Nanobody variants against a HicA family toxin

The target was an addiction module toxin of the HicA family.

Target sequence: MKVREIIRWIEADGWFLVTTRGSHRQYKHLTKRGRVTVAGAMSDEIAPGTRASILKQAGLKERDA

Starting nanobody, numbered sequentially along the chain: QVQLVESGGGVVQPGRSLRLSCAASGFIYPIYFEGWYRQAPGKQRELVASIYSKSGRKNYADSVKGRFTISRDNSKNTMYLQMNSLKPEDTAVYYCAKIEFSYGTASDYWGQGTQVTVSS

Modelled complex:
Amino acid sequence: MKVREIIRWIEADGWFLVTTRGSHRQYKHLTKRGRVTVAGAMSDEIAPGTRASILKQAGLKERDA
Amino acid sequence: QVQLVESGGGVVQPGRSLRLSCAASGFIYPIYFEGWYRQAPGKQRELVASIYSKSGRKNYADSVKGRFTISRDNSKNTMYLQMNSLKPEDTAVYYCAKIEFSYGTASDYWGQGTQVTVSS
Repeated sequence: MKVREIIRWIEADGWFLVTTRGSHRQYKHLTKRGRVTVAGAMSDEIAPGTRASILKQAGLKERDA
Repeated sequence: QVQLVESGGGVVQPGRSLRLSCAASGFIYPIYFEGWYRQAPGKQRELVASIYSKSGRKNYADSVKGRFTISRDNSKNTMYLQMNSLKPEDTAVYYCAKIEFSYGTASDYWGQGTQVTVSS
């Protein structure tokens, strides 16, 4: 799964970009607490552990994609 | 004073369409992000559709892709949600929301909501 694809996934759940620091993007949600961080170039492949971490931060299940 | 006013809700049969409107006034700073959220009884409020104001990039919840379309009419300062092929699962109170962004601070504003009921 590419960085672009996980970003589109969390955005479909309601996360929106609030800031970028270097290659790190910070996302907030209007009704969920916390933040989600997504790093890397849009075309980069995401390691499985990184994908799992992003989904956990977003409160999403691996199979909901 | 910021005001968001939703309209266009109602009771319709499955398979029919509705168009929601969100009229906005009173914003001083540029809108960064805007969208439609919904909340069914006993459920959490969820995103339906959104748009980043600068790029125009739209996002949709998976449950509404291909059926709902978000749009804007800047001349009327109004955001719309076209809801086609409505299902009973779409029954909820629909809220518009806008994010005003100033000095690195995001402020969210919400309307009062409009009821959409899809029932045979």

Every structure and binding effect described here was computed, not measured.

1. Ile99Met in the binder was predicted to weaken binding to the target. In the starting design, which served as the first template, this CDR3 isoleucine lay against the target's Phe16 and Leu30. With methionine the complex could not be modelled with confidence. Methionine is also hydrophobic, so its extra length and flexibility may have been the difficulty.

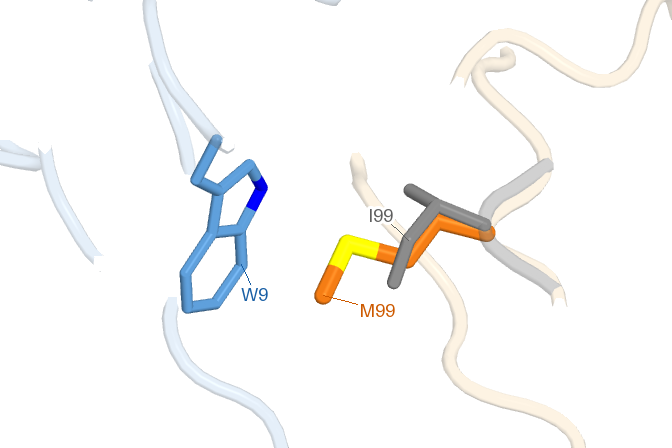
Ile99Met near target Trp9, with the old binder laid onto the new pose; in close-ups the old side chain is gray, the new one orange and target residues blue. Here and below, any dashes link polar atoms that lie close in one sampled model; the text counts only contacts that most of the models share.

2. With Asn59Leu, predicted binding fell relative to the template. Asn59, in CDR2, had rested against Glu11 on a target helix, and the mutant had no reliable placement. A polar amide is probably a better neighbour for that carboxylate than a purely hydrocarbon side chain.

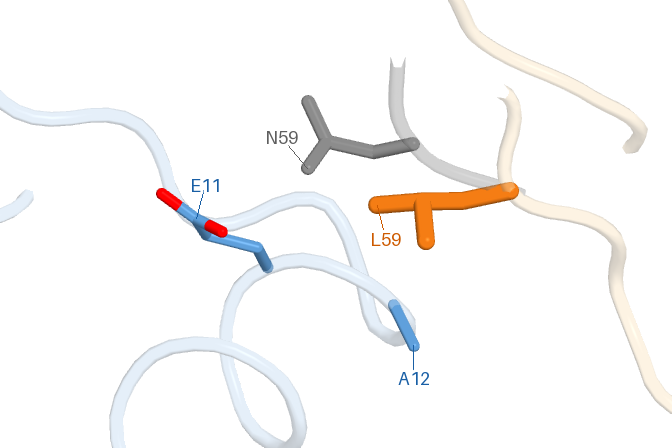
Asn59Leu, shown with target Glu11 and Ala12.

3. Ile99Val was computed to be strongly affinity-enhancing. Valine met the same target residues as isoleucine, Phe16 and Leu30, so the contacts alone did not explain the gain. It keeps the branch at the beta carbon but is one carbon smaller, and may have fitted between those side chains with less crowding. This mutant became the template.

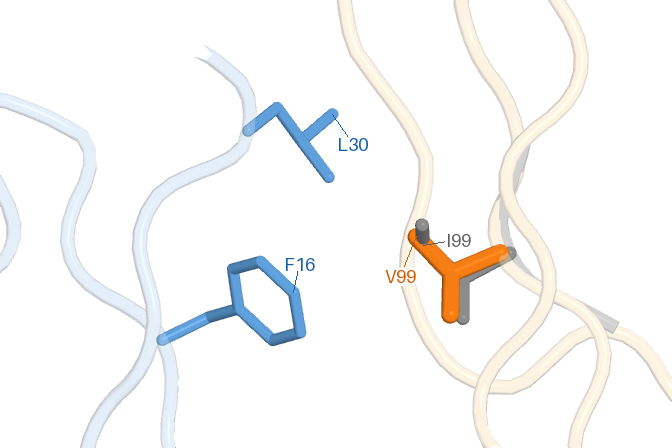
Ile99Val beside Phe16 and Leu30 of the target.

4. Phe33Tyr was predicted to strengthen binding. This CDR1 ring leaned on the target's Phe16 both before and after the edit, while a contact between the binder's Phe101 and target Val18 was lost. No hydrogen bond to the target appeared for the added hydroxyl, leaving the source of the gain unclear. Tyr33 was carried forward with Val99.

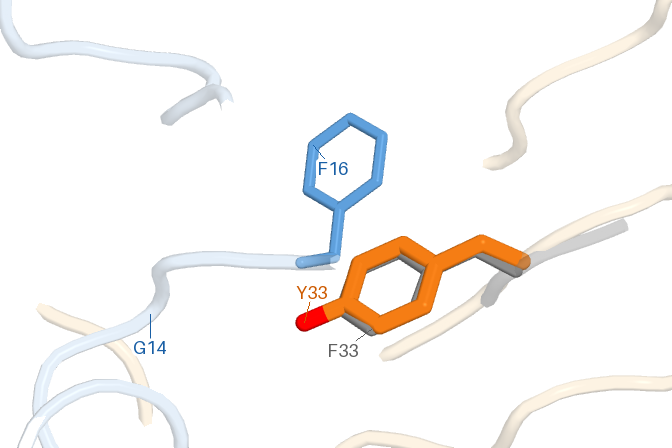
Phe33Tyr with target Gly14 and Phe16.

5. For Val99Ile, modelled binding was much weaker than the template's. Restoring isoleucine, now alongside Tyr33, replaced valine's packing against target Phe16 and Leu30 with an uncertain arrangement of the two proteins. The preference for valine thus held with either ring at position 33, which suggested that room here was limited.

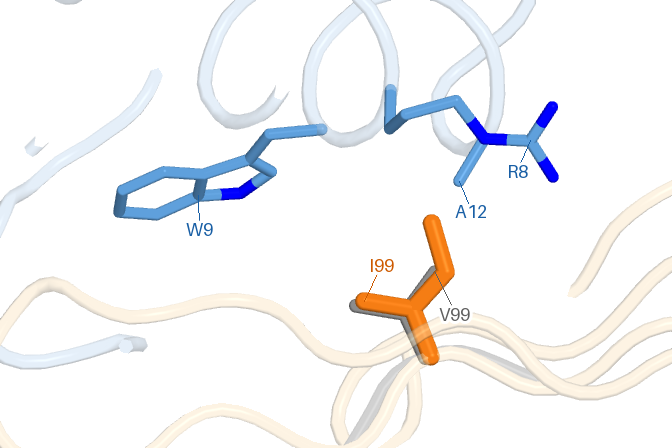
Val99Ile with target Arg8, Trp9 and Ala12, the old binder superposed on the new pose.

6. Tyr52Met was predicted to be sharply affinity-reducing. In the template, this CDR2 tyrosine packed against the target's Glu11, Phe16 and Leu17, and hydrogen-bonded to Glu11 and the backbone of Leu17, linking a helix to a strand. The mutant gave no dependable complex. Methionine has neither the ring nor the hydroxyl, so either loss could have been responsible.

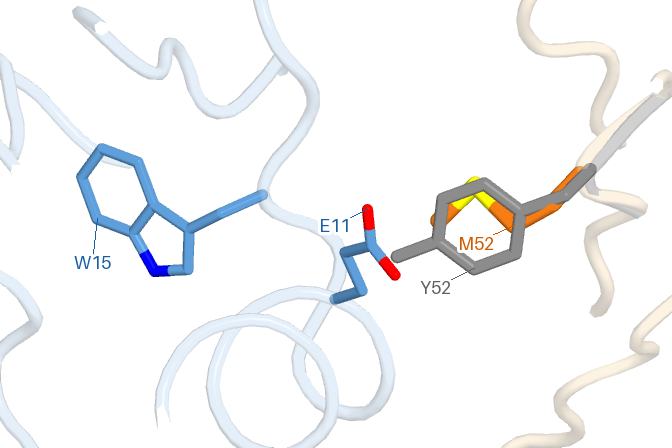
Tyr52Met near target Glu11 and Trp15, with the old binder overlaid on the new pose.

7. Tyr52Phe in the binder was expected to weaken binding greatly. Phenylalanine kept the ring that had lain against target Glu11, Phe16 and Leu17, yet the binder could no longer be placed with confidence. Since only the hydroxyl was removed, the hydrogen bonds to Glu11 and the Leu17 backbone were probably central to what the tyrosine contributed.

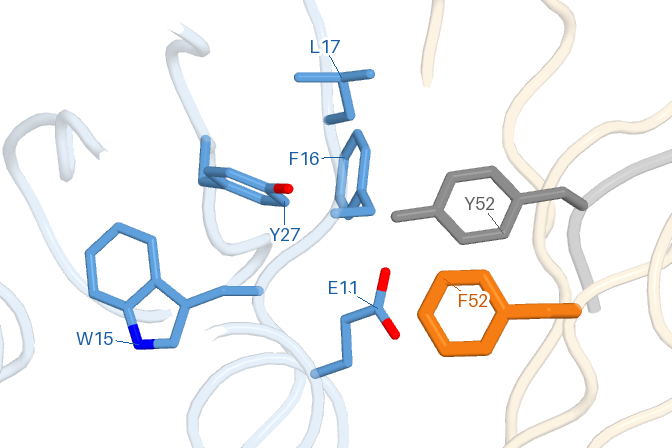
Tyr52Phe among target Glu11, Trp15, Phe16, Leu17 and Tyr27.

8. With Tyr33Trp, computed binding dropped far below that of the template. Tyr33 had sat against the target's Phe16, whereas tryptophan yielded no convincing binding mode. Being aromatic was apparently not enough, and the fused rings of the indole may have been too broad for a space that accepted phenylalanine and tyrosine.

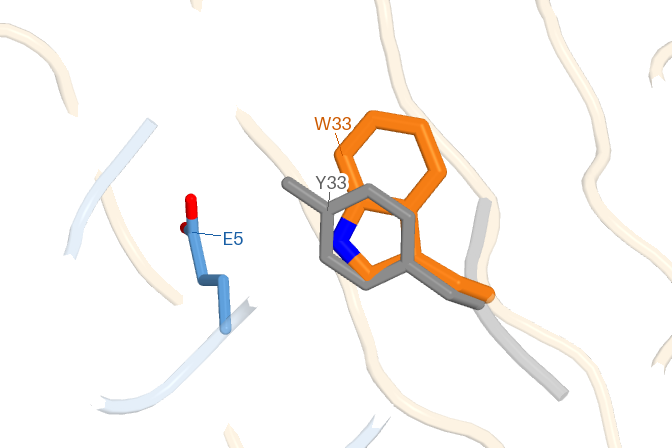
Tyr33Trp and target Glu5, with the old binder laid onto the new pose.

9. Tyr33Ala came out as strongly affinity-reducing in the prediction. Cutting the side chain back to a methyl removed the ring that had covered target Phe16, and the binder's position became uncertain. Taken with the tryptophan result, this suggested that the site needed filling, but by a group of about the size of a single ring.

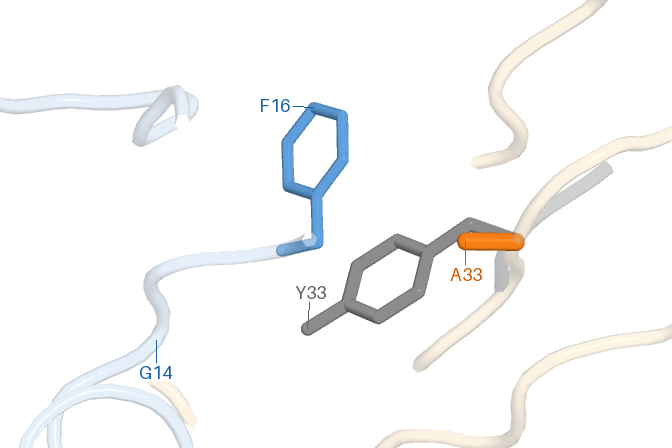
Tyr33Ala alongside target Gly14 and Phe16.

10. Tyr32Ala was predicted to weaken binding severely. The template's Tyr32, also in CDR1, lay along target Phe16 and Leu17 and made a hydrogen bond to the Leu17 backbone. No trustworthy pose emerged with alanine. A methyl would be expected to give up the packing and the hydrogen bond together, so this mutant could not show which mattered more.

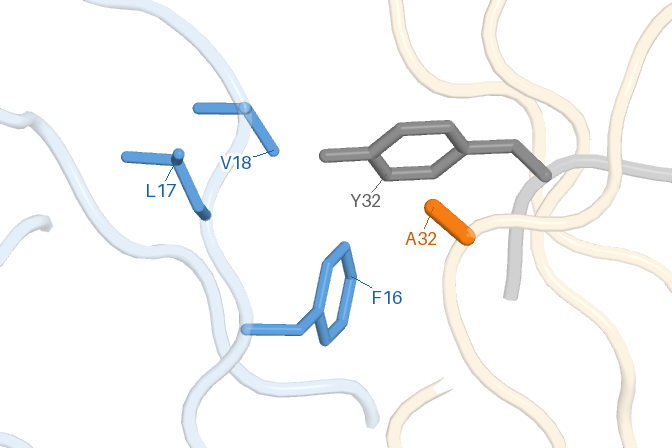
Tyr32Ala with Phe16, Leu17 and Val18 of the target.

11. For Tyr33Glu, predicted binding was far poorer than the template's. The ring contact with target Phe16 gave way to a poorly defined complex. In the original orientation, glutamate would have brought a charge up to a nonpolar surface, probably paying to shed water while recovering little of the aromatic packing.

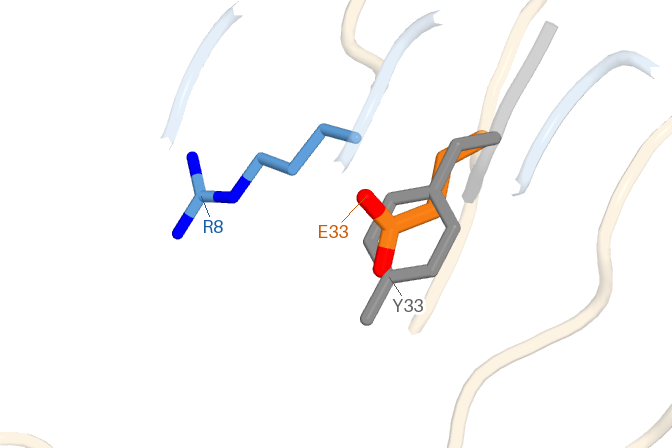
Tyr33Glu and target Arg8, the old binder superposed on the new pose.

12. Tyr32Ile was computed to be roughly affinity-neutral. Isoleucine only grazed target Phe16 and Leu17, and tyrosine's hydrogen bond to the Leu17 backbone was gone. Elsewhere, the binder's framework Asp62 gained a salt bridge with target Arg63, which may have offset the loss. The hydrogen bond from position 32 therefore looked dispensable, although the template kept its tyrosine.

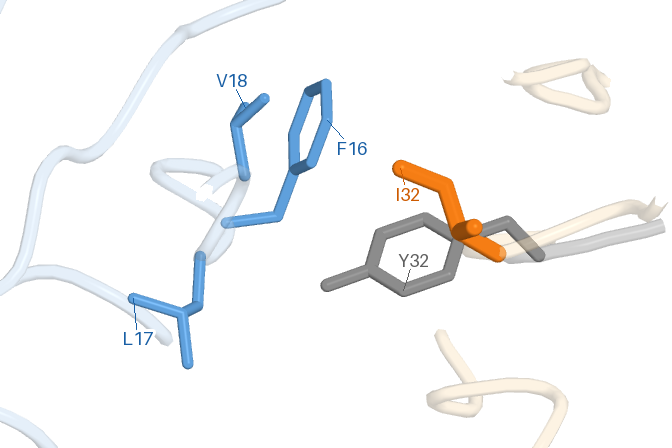
Tyr32Ile beside target Phe16, Leu17 and Val18.

13. Tyr32Gln was predicted to leave binding about as it was. In place of tyrosine's packing and hydrogen bond, glutamine made only glancing contact with target Leu17 and Val18, and nothing new appeared elsewhere. A polar and a nonpolar replacement had now both been tolerated where alanine was not, so size seemed to matter more than polarity. The edit was not carried forward.

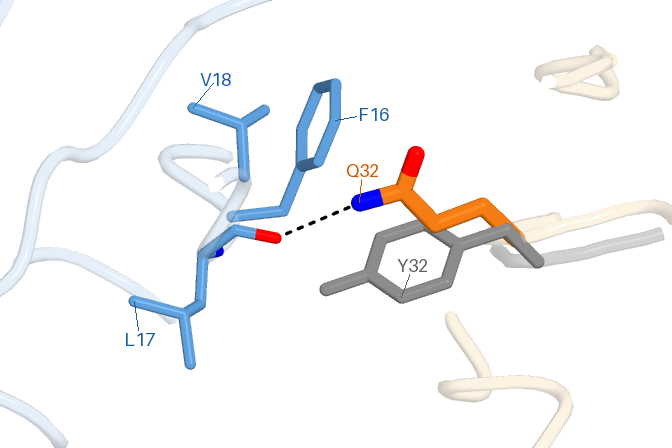
Tyr32Gln, drawn with target Phe16, Leu17 and Val18.

14. With Gly104Asp, modelled binding was essentially unchanged relative to the template. Neither residue at this CDR3 position held a steady contact with the target, which would fit its tolerance of an added charge. Elsewhere, binder Asp62 paired with target Arg63 and binder Phe101 settled against Val18, while Tyr32 lost its packing on target Phe16. These shifts brought no clear net benefit, and Gly104 stayed.

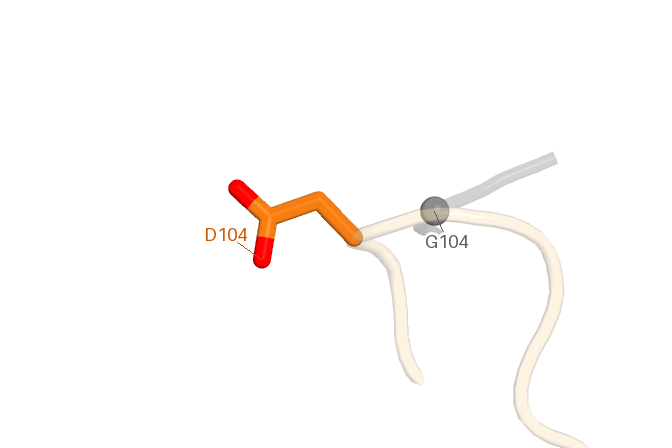
Gly104Asp, with no target residue near enough to be drawn.

15. Tyr33Lys was predicted to reduce affinity by a wide margin. Instead of resting on target Phe16, lysine formed a salt bridge with target Asp13 and a hydrogen bond to its backbone, and the binder took up a different pose. Attractive as those interactions looked in isolation, they apparently could not make up for the ring contact and the original arrangement.

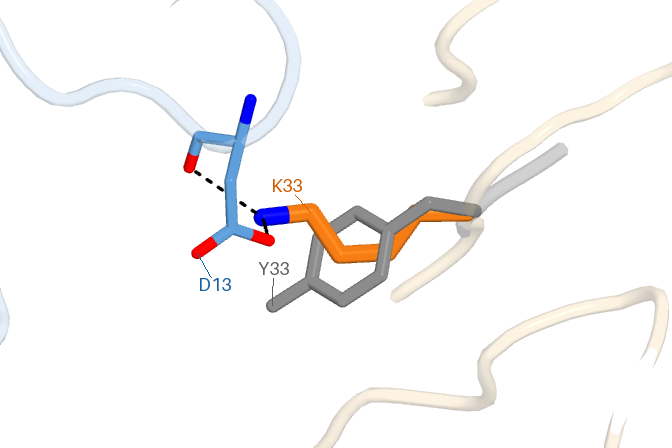
Tyr33Lys with target Asp13, the old binder overlaid on the new pose.

16. Phe101Arg in the binder was predicted to strengthen binding to the target. Phe101, in CDR3, had no persistent contact in the template, whereas arginine hydrogen-bonded to the backbone of target Val18. Its long side chain ends in hydrogen-bond donors well suited to an exposed carbonyl, and this extra hold on the strand plausibly accounted for the gain. Arg101 joined Tyr33 and Val99 in the template.

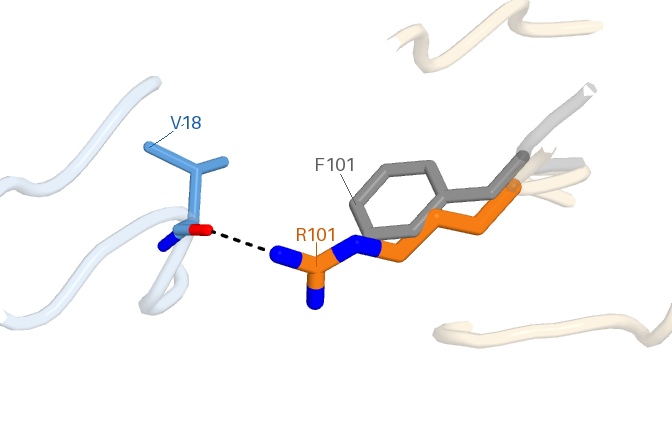
Phe101Arg next to Val18 of the target.

17. For Tyr52Asn, computed binding was greatly weakened relative to the new template. Tyrosine's packing on target Glu11, Phe16 and Leu17, and its hydrogen bonds there, gave way to an unreliable model. Asparagine can form hydrogen bonds, but it was probably too short to reach the same partners, and it offered no ring to pack between them.

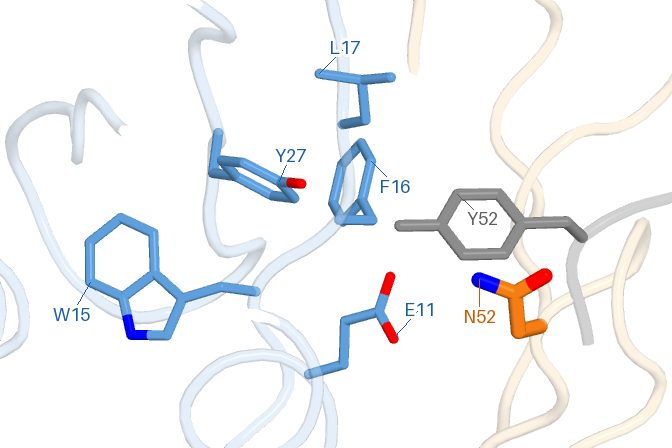
Tyr52Asn with target Glu11, Trp15, Phe16, Leu17 and Tyr27.

18. The prediction for Tyr33Gly was a large loss of affinity. Glycine left no side chain to meet target Phe16, and no well-defined complex was obtained. It may also have loosened CDR1, but the similar result with alanine suggested that losing the ring was explanation enough.

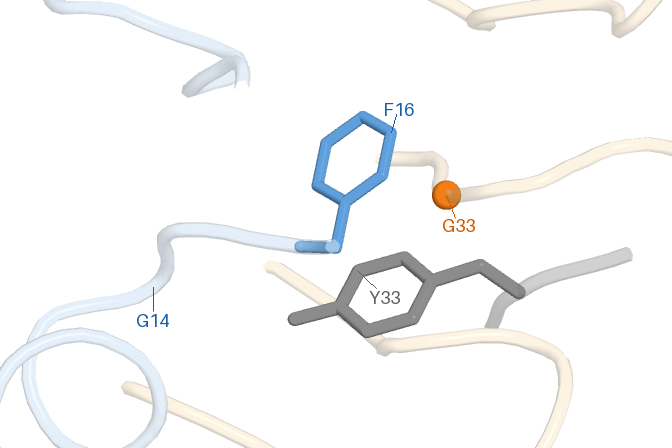
Tyr33Gly, shown with Gly14 and Phe16 of the target.

19. Tyr32Val was predicted to weaken binding drastically. Valine kept no steady contact where tyrosine had engaged target Phe16 and Leu17, and the interface shifted. Binder Tyr52 exchanged its hydrogen bond to the Glu11 side chain for one to that residue's backbone, and binder Leu47 lost contact with target Asp13 and Gly14. The binder's Tyr33 and Tyr37 picked up target Leu30 and Thr31, respectively. Like alanine, valine may have lacked the reach that isoleucine and glutamine just retained.

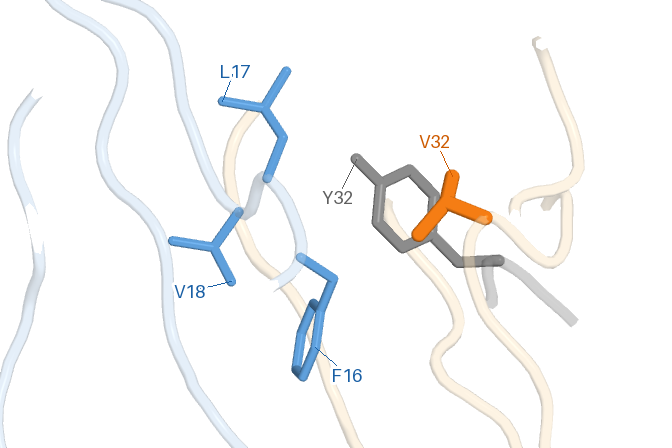
Tyr32Val alongside target Phe16, Leu17 and Val18.

The best design of the series was Phe33Tyr + Ile99Val + Phe101Arg. Its predicted binding was far better than that of the starting nanobody, and its interface was modelled with moderate confidence.

Final sequence: QVQLVESGGGVVQPGRSLRLSCAASGFIYPIYYEGWYRQAPGKQRELVASIYSKSGRKNYADSVKGRFTISRDNSKNTMYLQMNSLKPEDTAVYYCAKVERSYGTASDYWGQGTQVTVSS

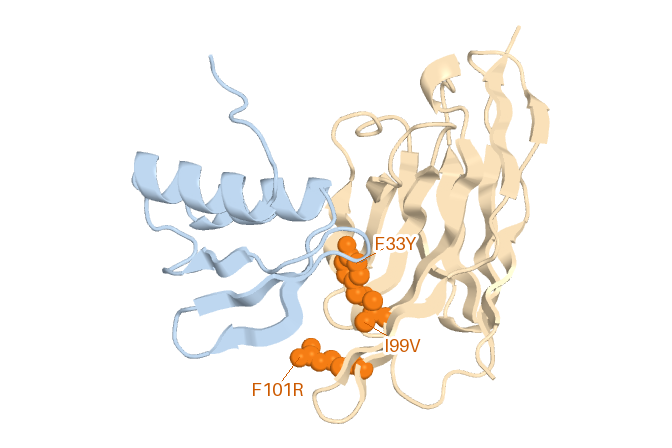
The whole final complex, with the target pale blue, the binder pale orange and the side chains that differ from the start as orange spheres.

The predictions favored a binder that covered the target's Phe16 and Leu30 with closely sized side chains and hydrogen-bonded to the backbone at Leu17 and Val18. At binder position 52 they favored tyrosine, whose ring appeared to hold the hydroxyl where it could link target Glu11 and Leu17; phenylalanine, methionine and asparagine were all very costly. Position 33 called for a single aromatic ring against Phe16, preferably tyrosine, and the larger, smaller and charged replacements all fared far worse. Position 99 did best with a compact valine, with isoleucine and methionine apparently too large.

Along the target strand, arginine was preferred to phenylalanine at binder position 101, probably for its hydrogen bond to the Val18 backbone. Position 32 accepted tyrosine, isoleucine or glutamine, but not the shorter alanine or valine. Beside target Glu11, the binder's polar Asn59 was preferred to leucine, while position 104 took glycine or aspartate about equally.

The remaining contacts were never edited, so their importance was untested. Binder Tyr37, Arg45, Asp108 and Trp110 gathered around the target's Leu30 and Thr31, and Leu47 covered Ala12 to Gly14. Binder Asp62 paired with target Arg63, and Arg57 paired with Glu11 while lying close to the like charge of target Arg8. Above all, the predictions argued against removing the Tyr52 hydroxyl, giving up the single ring at position 33, cutting position 32 too short or crowding position 99.